# Designing an antibody Fv against glutamate 5-kinase

An arginine on a β-strand is the landmark of this site on bacterial glutamate 5-kinase. A histidine follows it on the strand, and loops and helices supply the surrounding surface. The binder is an antibody Fv with a heavy chain (HC) and a light chain (LC). None of these binders has been made or assayed, so every structure and binding effect is a prediction.

Target sequence: MDCPCAARAGTLTVDAGAREAIVGGKRSLLPSGVRHVDGDFGRGDPVDLADAHGAVFARGLSAYDANELRRIAGRHTADIEAVLGYRYLDEAVHRDDLAVL

Starting Fv: VH: QVQLVQSGAEVVKPGASVKVSCKASGYTFTAYDIHWVRQAPGQGLEWIGSIFPRAGNTNYAQKFQGRATLTVDTSISTAYMELSRLRSDDTAVYYCTRYNDETGIPFDVWGKGTTVTVSS VL: DIVMTQTPLSLSVTPGQPASISCKSSQSVYNEYYGDLLSWYLQKPGQSPQSLIYKVSNRASGVPDRFSGSGSGTDFTLKISRVEAEDVGVYYCGQGVNYPATFGSGTKVEIK

This is the structural model for those sequences.
Amino acid sequence: MDCPCAARAGTLTVDAGAREAIVGGKRSLLPSGVRHVDGDFGRGDPVDLADAHGAVFARGLSAYDANELRRIAGRHTADIEAVLGYRYLDEAVHRDDLAVL
Amino acid sequence: QVQLVQSGAEVVKPGASVKVSCKASGYTFTAYDIHWVRQAPGQGLEWIGSIFPRAGNTNYAQKFQGRATLTVDTSISTAYMELSRLRSDDTAVYYCTRYNDETGIPFDVWGKGTTVTVSS
Amino acid sequence: DIVMTQTPLSLSVTPGQPASISCKSSQSVYNEYYGDLLSWYLQKPGQSPQSLIYKVSNRASGVPDRFSGSGSGTDFTLKISRVEAEDVGVYYCGQGVNYPATFGSGTKVEIK
């Protein structure tokens, strides 16, 4: 019965340091702050950001597709090109595309 | 108090497998990575791999890819490391340790270790 | 893999004298959220490793202030201002910023 119009295409599990920086510091989510990627989505698709306990604390637009994020999750921004063969953006979710709940 | 309690010593033959357990208490097991590190006699520390218990995702050092299997049973707050096709140079003390990303303290709690001896 | 090079491999120290251990990483151990994630561990004889220093310079709970860490980039140092008998053991530097997590080969500290 719940409306699916607010559904997100996936969920990113975010480490505690990244969550603190996002919530308290209004910073972007970088690949190094991503612990786990749930779902299938493309670049620009909406995703939930959740803590290690599964609690959603923010929402945003993913800069990379789900498979790209799985490959770079946990990696420093400087390693993106080495892993993917290219670097589209530095961020997994840019602060301008991110809404803290 | 946060504790990691490991299973007892194992003596096994070459070619066999061993499964070591690590029971966690005193914290939310599903929220923290468990890492496995071994130490051969008289040697340093060697990382085997990690597991995130809530999602079950794992990482392995290339040396152990295909031989080590990390699993969890969240209902009893227990992590397992299974190592297959054992050789004499797998004789070591195997440690489980917790990674605490909330404080940025890697490997903040260690188990006492499980000695695995491959036939002498 | 990030190679951690630790020197010296062994120290024999007169009680009350200082000790210094170097750790060099083959590449950056910088984490974009936590800074340099360089840690030091002490393994006393017959025991598991225990956390000593984290994030370069922060002492773990219960670690005496005679232990201090410093450094940046790829060069890090652990200092013991006055070595005591209880400080005997093997000291390891380590990083978990990139997998595989890697450790230095260890520095054995003993009293002469």

Numbering runs sequentially along each chain rather than by an antibody scheme. Binder residues are marked HC or LC, and unmarked residues belong to the target. Each variant is compared with the parent sequence, the best design so far, and its substitutions carry forward only if it outperforms that parent in silico.

## Variant 1: LC Tyr34Phe

LC Tyr34, in CDR-L1, rests against Gly17 and hydrogen-bonds to its backbone. With phenylalanine here, computed binding is essentially unchanged. The ring touches Asp15 and Gly17 without the hydrogen bond, and some HC contacts rearrange. The hydroxyl appears dispensable.

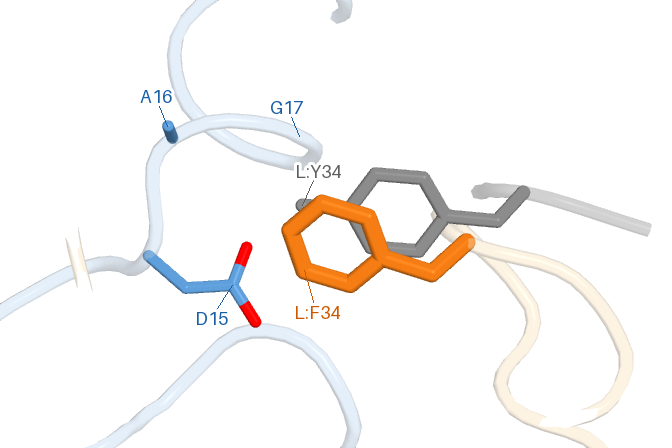
LC Tyr34Phe beside Asp15, Ala16 and Gly17, with the old side chain gray, the new one orange and target residues blue. These views use one predicted model apiece and draw its polar contacts as dashes; the description keeps to bonds found in a majority of the models.

## Variant 2: HC Arg54Lys + LC Tyr33Gly

HC Arg54, in CDR-H2, hydrogen-bonds to Thr13 and the Ala52 backbone and touches His53. LC Tyr33, in CDR-L1, nestles among Gly17, Ala18, Ala21, Arg27, Leu30 and Gly33, bonding to the backbone of Ser28 and Leu30.

Computed binding goes down sharply, and no reliable docking arrangement emerges. Glycine probably leaves the ring's niche empty, while lysine cannot copy arginine's hydrogen-bonding geometry. Either could contribute.

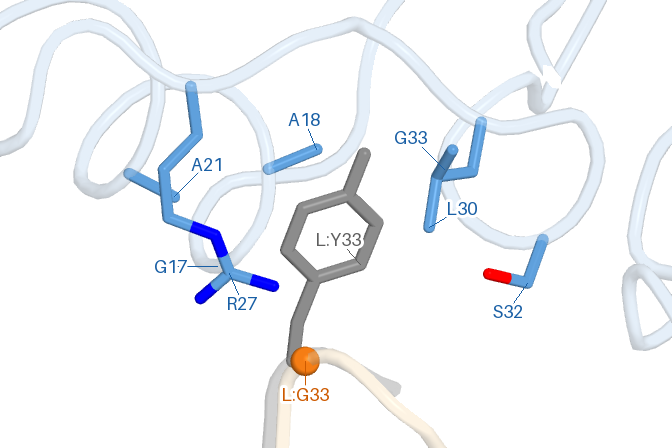
LC Tyr33Gly, laid onto the parent's pose, among Gly17, Ala18, Ala21, Arg27 and Leu30.

## Variant 3: LC Tyr33Met + LC Val97Gln

Methionine now replaces LC Tyr33 in its niche, and glutamine replaces LC Val97, a CDR-L3 residue that only grazes Gly74. The pair greatly underperforms in silico, leaving the Fv's placement uncertain. A flexible hydrophobic chain may be a poor stand-in for a flat ring with a hydroxyl, although the glutamine could also matter.

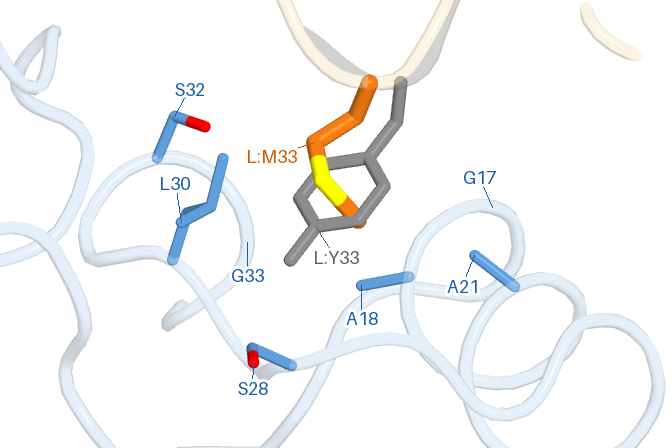
LC Tyr33Met with Gly17, Ala18, Ala21, Ser28 and Leu30.

## Variant 4: HC Asn57Arg

HC Asn57, in CDR-H2, lies against His36. Arginine leaves computed binding about level. It hydrogen-bonds to the Arg35 backbone and HC Phe52 gains contact with His36, but HC Arg54 stops leaning on Ala52 and His53. The gains and losses may cancel.

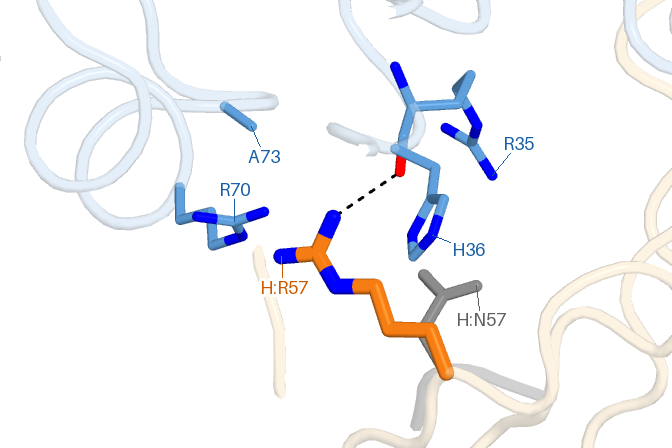
HC Asn57Arg near Arg35, His36, Arg70 and Ala73.

## Variant 5: HC Ala31Lys

HC Ala31, in CDR-H1, touches His53 and hydrogen-bonds through its own backbone to Arg35. Lysine sends computed binding far down. It contacts Ala52 and bonds to His53, but the Arg35 link and some packing elsewhere disappear. A long, positive side chain may fit poorly so near the target's arginine.

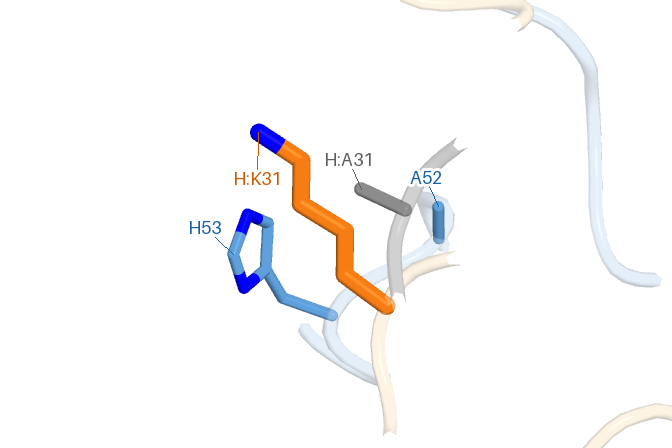
HC Ala31Lys beside Ala52 and His53.

## Variant 6: HC Asn57Asp + LC Tyr99Phe

HC Asn57 touches His36, whereas LC Tyr99, in CDR-L3, has no persistent contact with the target. This variant outperforms in silico and becomes the parent sequence.

HC Asp57 adds a hydrogen bond to His36, which HC Phe52 now also touches, while HC Arg54 loses some packing. A carboxylate is a plausible partner for a histidine next to an arginine, but its effect cannot be separated from that of LC Phe99.

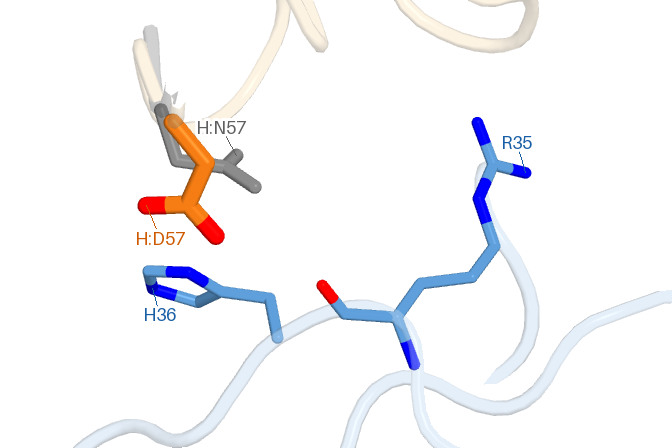
HC Asn57Asp beside Arg35 and His36.

## Variant 7: HC Thr28Leu + HC Asp57Tyr

HC Thr28, in CDR-H1, contacts His53, and HC Asp57 bonds to His36. Replacing both drives computed binding steeply down. Leucine still meets His53, while tyrosine lies across His36 and Asp38 and hydrogen-bonds to Asp38 instead. These contacts do not explain so large a loss.

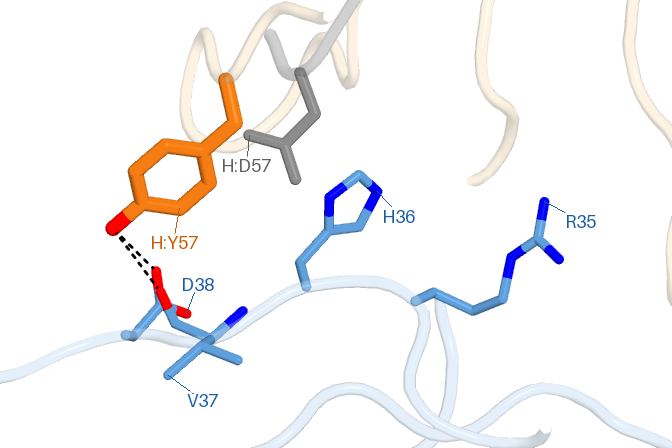
HC Asp57Tyr along Arg35, His36, Val37 and Asp38.

## Variant 8: HC Glu102Tyr + LC Tyr33Arg

HC Glu102, in CDR-H3, touches Ala16, and LC Tyr33 fills the niche around Ala18 and Leu30. The variant underperforms severely in silico, with no dependable model of the complex. Arginine probably suits a largely nonpolar niche bordered by Arg27 poorly, though the added HC bulk may share the blame.

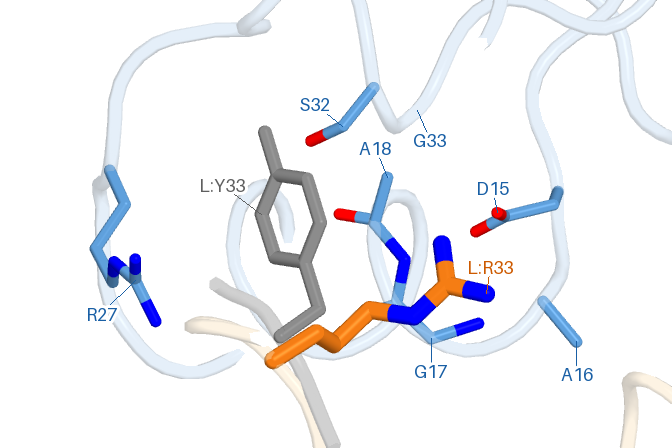
LC Tyr33Arg, laid onto the parent's pose, near Asp15, Gly17, Ala18 and Arg27.

## Variant 9: LC Tyr33Gly + LC Tyr34His

These adjacent LC tyrosines both touch Gly17 and both hydrogen-bond to target backbone. Without them, computed binding goes down by a wide margin and the binding mode is unresolved. The glycine, shared with variant 2, is the likelier cause, but histidine is not tested alone.

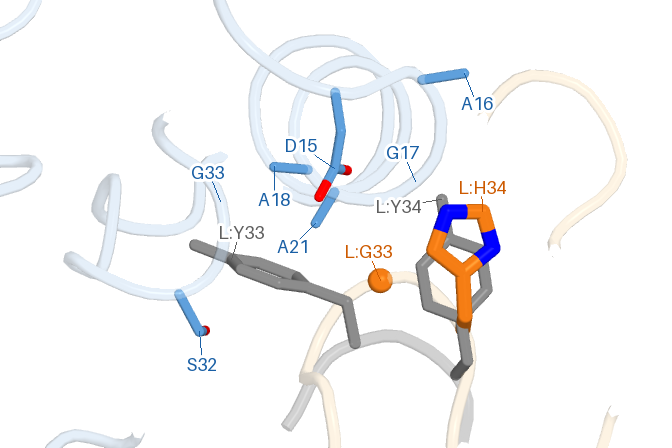
LC Tyr33Gly + LC Tyr34His with Asp15, Gly17, Ala18 and Ala21.

## Variant 10: HC Asp33Gln + HC Phe52Val

HC Asp33, in CDR-H1, forms a salt bridge with Arg35. HC Phe52, in CDR-H2, sits against Thr13, Arg35, His36 and Ala52. In silico the variant underperforms heavily, and its contacts cannot be assigned. Removing both a countercharge and an aromatic neighbor presumably leaves Arg35 poorly held.

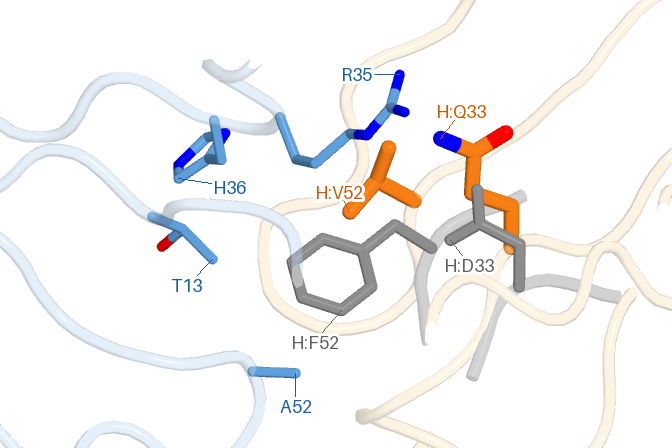
HC Asp33Gln + HC Phe52Val facing Thr13, Arg35, His36 and Ala52.

## Variant 11: HC Pro53Val

HC Pro53, in CDR-H2, makes no lasting contact with the target. With valine, computed binding goes down. Valine makes none either, but HC Ala31 and HC Phe52 lose touch with Ala52. Proline restricts backbone rotation, so it may shape the loop for its neighbors.

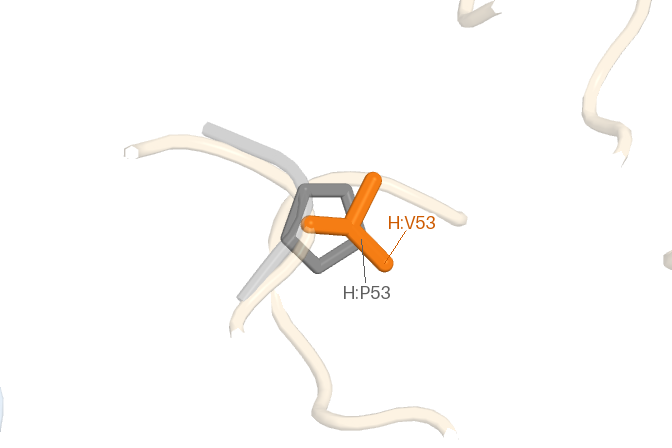
HC Pro53Val, with no target residue near enough to draw.

## Variant 12: HC Phe52Gln + LC Tyr33Phe

HC Phe52 covers the strand surface around Arg35, and LC Tyr33 bonds to the Ser28 and Leu30 backbone. Computed binding goes down drastically, and the Fv finds no convincing position. Loss of the HC ring, the LC hydroxyl or both could be responsible.

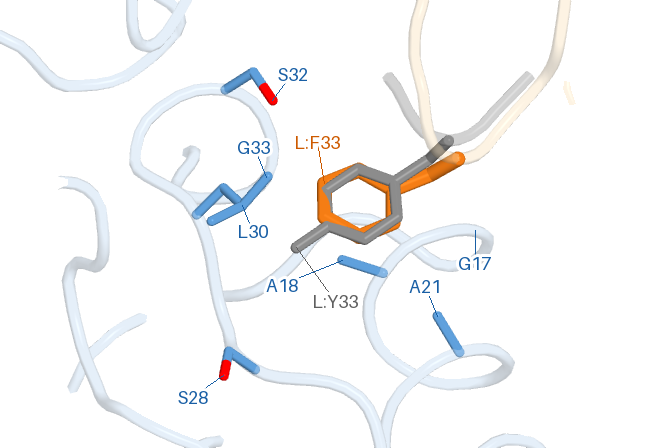
LC Tyr33Phe among Gly17, Ala18, Ala21, Ser28 and Leu30.

## Variant 13: HC Thr28Val + LC Glu32Leu

HC Thr28 touches His53. LC Glu32, in CDR-L1, contacts Leu30 and His76 and hydrogen-bonds to Ser32, Thr77 and, through its backbone, Arg27. The combination underperforms the parent sequence in silico.

Valine keeps the His53 contact. Leucine touches Arg27 and Leu30 but makes no hydrogen bonds, and LC Tyr33 loses some packing. The missing polar network is a likely cause, though valine may contribute.

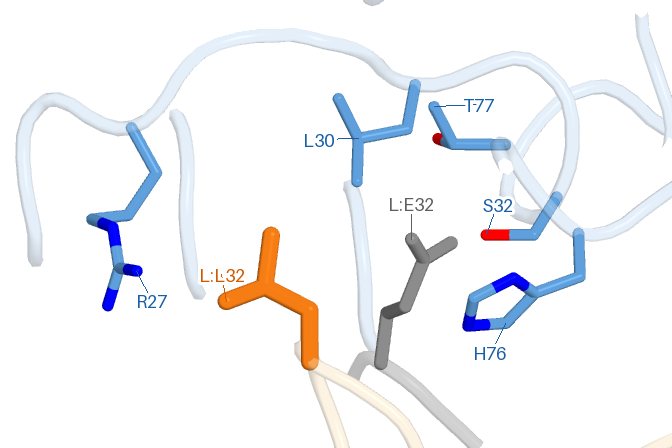
LC Glu32Leu with Arg27, Leu30, Ser32, His76 and Thr77.

## Variant 14: HC Phe52His

Histidine replaces the HC Phe52 ring that meets Thr13, Arg35, His36 and Ala52. This single substitution takes computed binding far down and yields no trustworthy complex. Aromaticity alone seems insufficient, perhaps because the patch needs a larger, less polar ring.

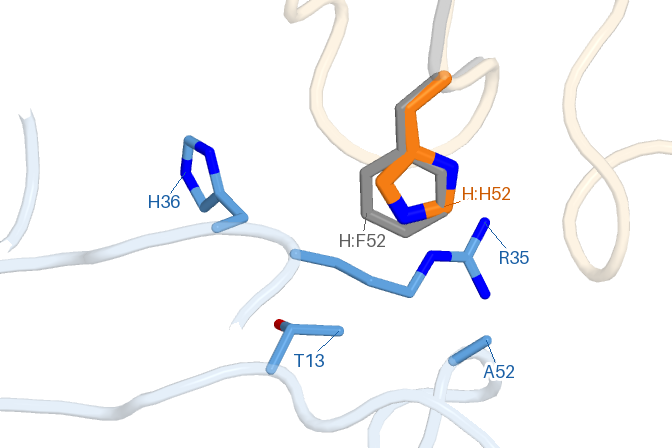
HC Phe52His, laid onto the parent's pose, with Thr13, Arg35, His36 and Ala52.

## Variant 15: HC Glu102Asp + LC Pro100Thr

HC Glu102 rests on Ala16, while LC Pro100, in CDR-L3, has no stable target partner. Computed binding goes up, and both substitutions join the parent sequence.

HC Asp102 only brushes Ala16 and His53, and LC Thr100 gains no regular contact. Its neighbor LC Phe99, however, now reaches Arg35 and Gly74, while HC Ala31 loses its backbone bond to Arg35. Replacing proline may let CDR-L3 settle closer, but neither substitution is tested alone.

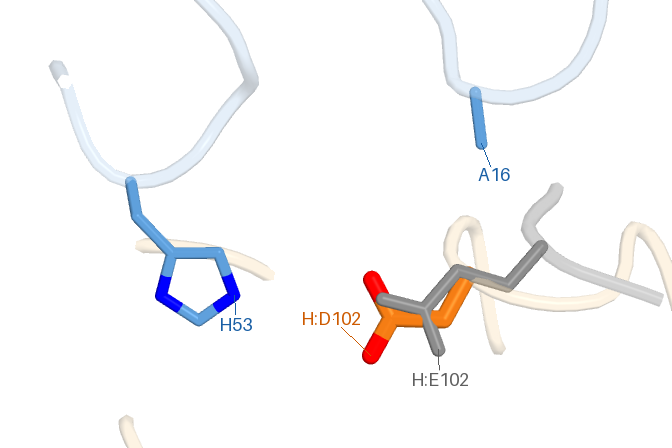
HC Glu102Asp with Ala16 and His53.

## Variant 16: HC Phe52Ala

In this parent sequence, HC Phe52 contacts Thr13, Arg35 and Ala52. The alanine variant underperforms by a large margin in silico. The methyl group keeps no consistent contact, HC Thr28 leaves His53, and HC Arg54 loses its bond to Ala52. A new bond from HC Asp102 to His53 apparently cannot offset the missing ring.

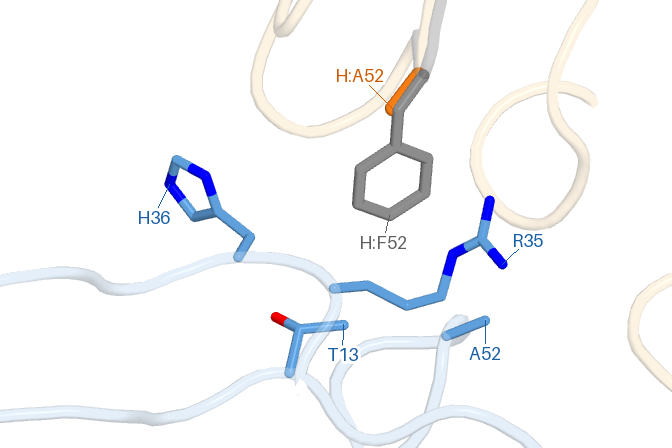
HC Phe52Ala opposite Thr13, Arg35, His36 and Ala52.

## Variant 17: LC Tyr34Arg

LC Tyr34 lies against Gly17 and bonds to its backbone. Arginine outperforms it in silico and is carried forward. The new side chain keeps the Gly17 contact and forms a salt bridge with Asp15. Charge pairing probably explains the gain, since phenylalanine also reaches Asp15 without benefit. It may also ease repulsion between Asp15 and nearby HC Asp101.

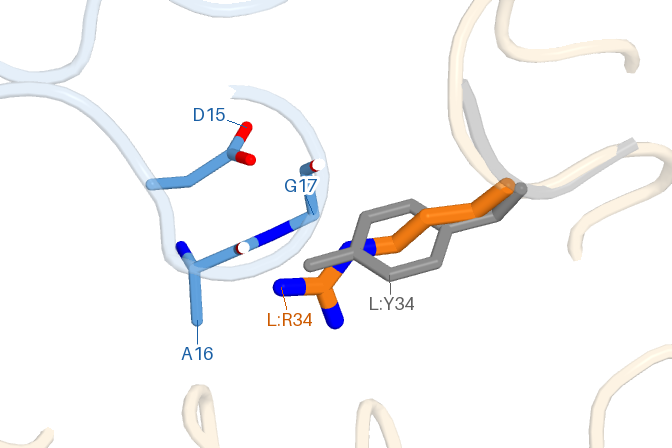
LC Tyr34Arg beside Asp15, Ala16 and Gly17.

## Variant 18: HC Asp57Tyr + LC Tyr30His

HC Asp57 bonds to His36, and LC Tyr30, in CDR-L1, skims His76. Computed binding holds roughly steady, so the parent sequence stays.

HC Tyr57 stretches along His36, Val37 and Asp38, bonding to Asp38 and the Val37 backbone. LC His30 settles against His76, and other contacts shift. Tyrosine is thus tolerated here, suggesting that the loss in variant 7 involves HC Thr28Leu or the different sequence context.

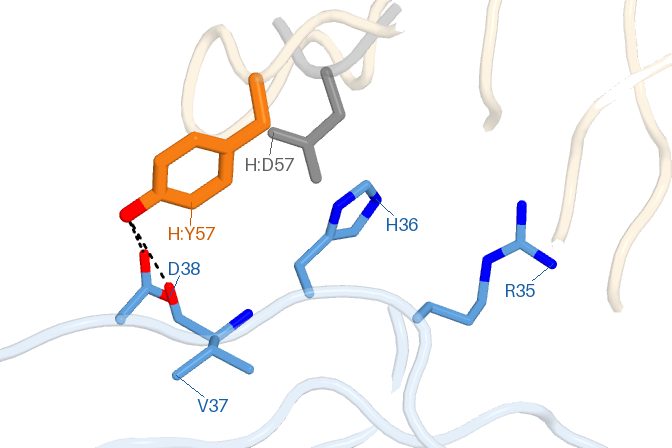
HC Asp57Tyr with Arg35, His36, Val37 and Asp38.

## The final design

The best design is variant 17, which carries HC Asn57Asp + HC Glu102Asp + LC Tyr34Arg + LC Tyr99Phe + LC Pro100Thr. It far outperforms the starting Fv in silico, and its interface is predicted with confidence.

Final Fv: VH: QVQLVQSGAEVVKPGASVKVSCKASGYTFTAYDIHWVRQAPGQGLEWIGSIFPRAGDTNYAQKFQGRATLTVDTSISTAYMELSRLRSDDTAVYYCTRYNDDTGIPFDVWGKGTTVTVSS VL: DIVMTQTPLSLSVTPGQPASISCKSSQSVYNEYRGDLLSWYLQKPGQSPQSLIYKVSNRASGVPDRFSGSGSGTDFTLKISRVEAEDVGVYYCGQGVNFTATFGSGTKVEIK

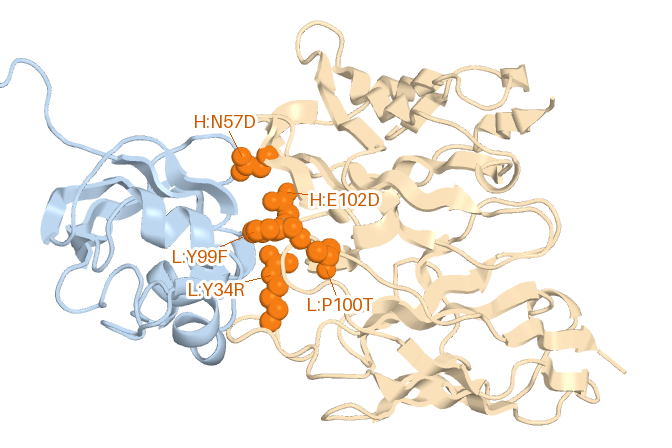
The final complex, with the target pale blue, the binder pale orange and side chains that differ from the start as orange spheres.

## What this target wants from a binder

The predictions favor aromatic anchors on both chains. HC Phe52 supplies a nonpolar ring beside Arg35 that neither histidine nor alanine replaces. LC Tyr33 fills a niche of glycines, alanines and leucine while bonding to its backbone. Every variant lacking that tyrosine loses heavily in computed binding, although each carries a second substitution.

Around these anchors, the predictions favor complementary polar groups, most clearly LC Arg34 opposite Asp15. Paired substitutions also support HC Asp33 against Arg35 and LC Glu32 against Ser32 and Thr77. HC position 57 is more permissive, with aspartate favored together with LC Phe99, and HC Asp102 is favored together with LC Thr100.

The predictions argue against shrinking either anchor, removing the acidic groups of HC Asp33 or LC Glu32, or putting a long positive side chain at HC position 31. They also favor keeping HC Pro53, which appears to support the interface indirectly, and, more tentatively, HC Thr28.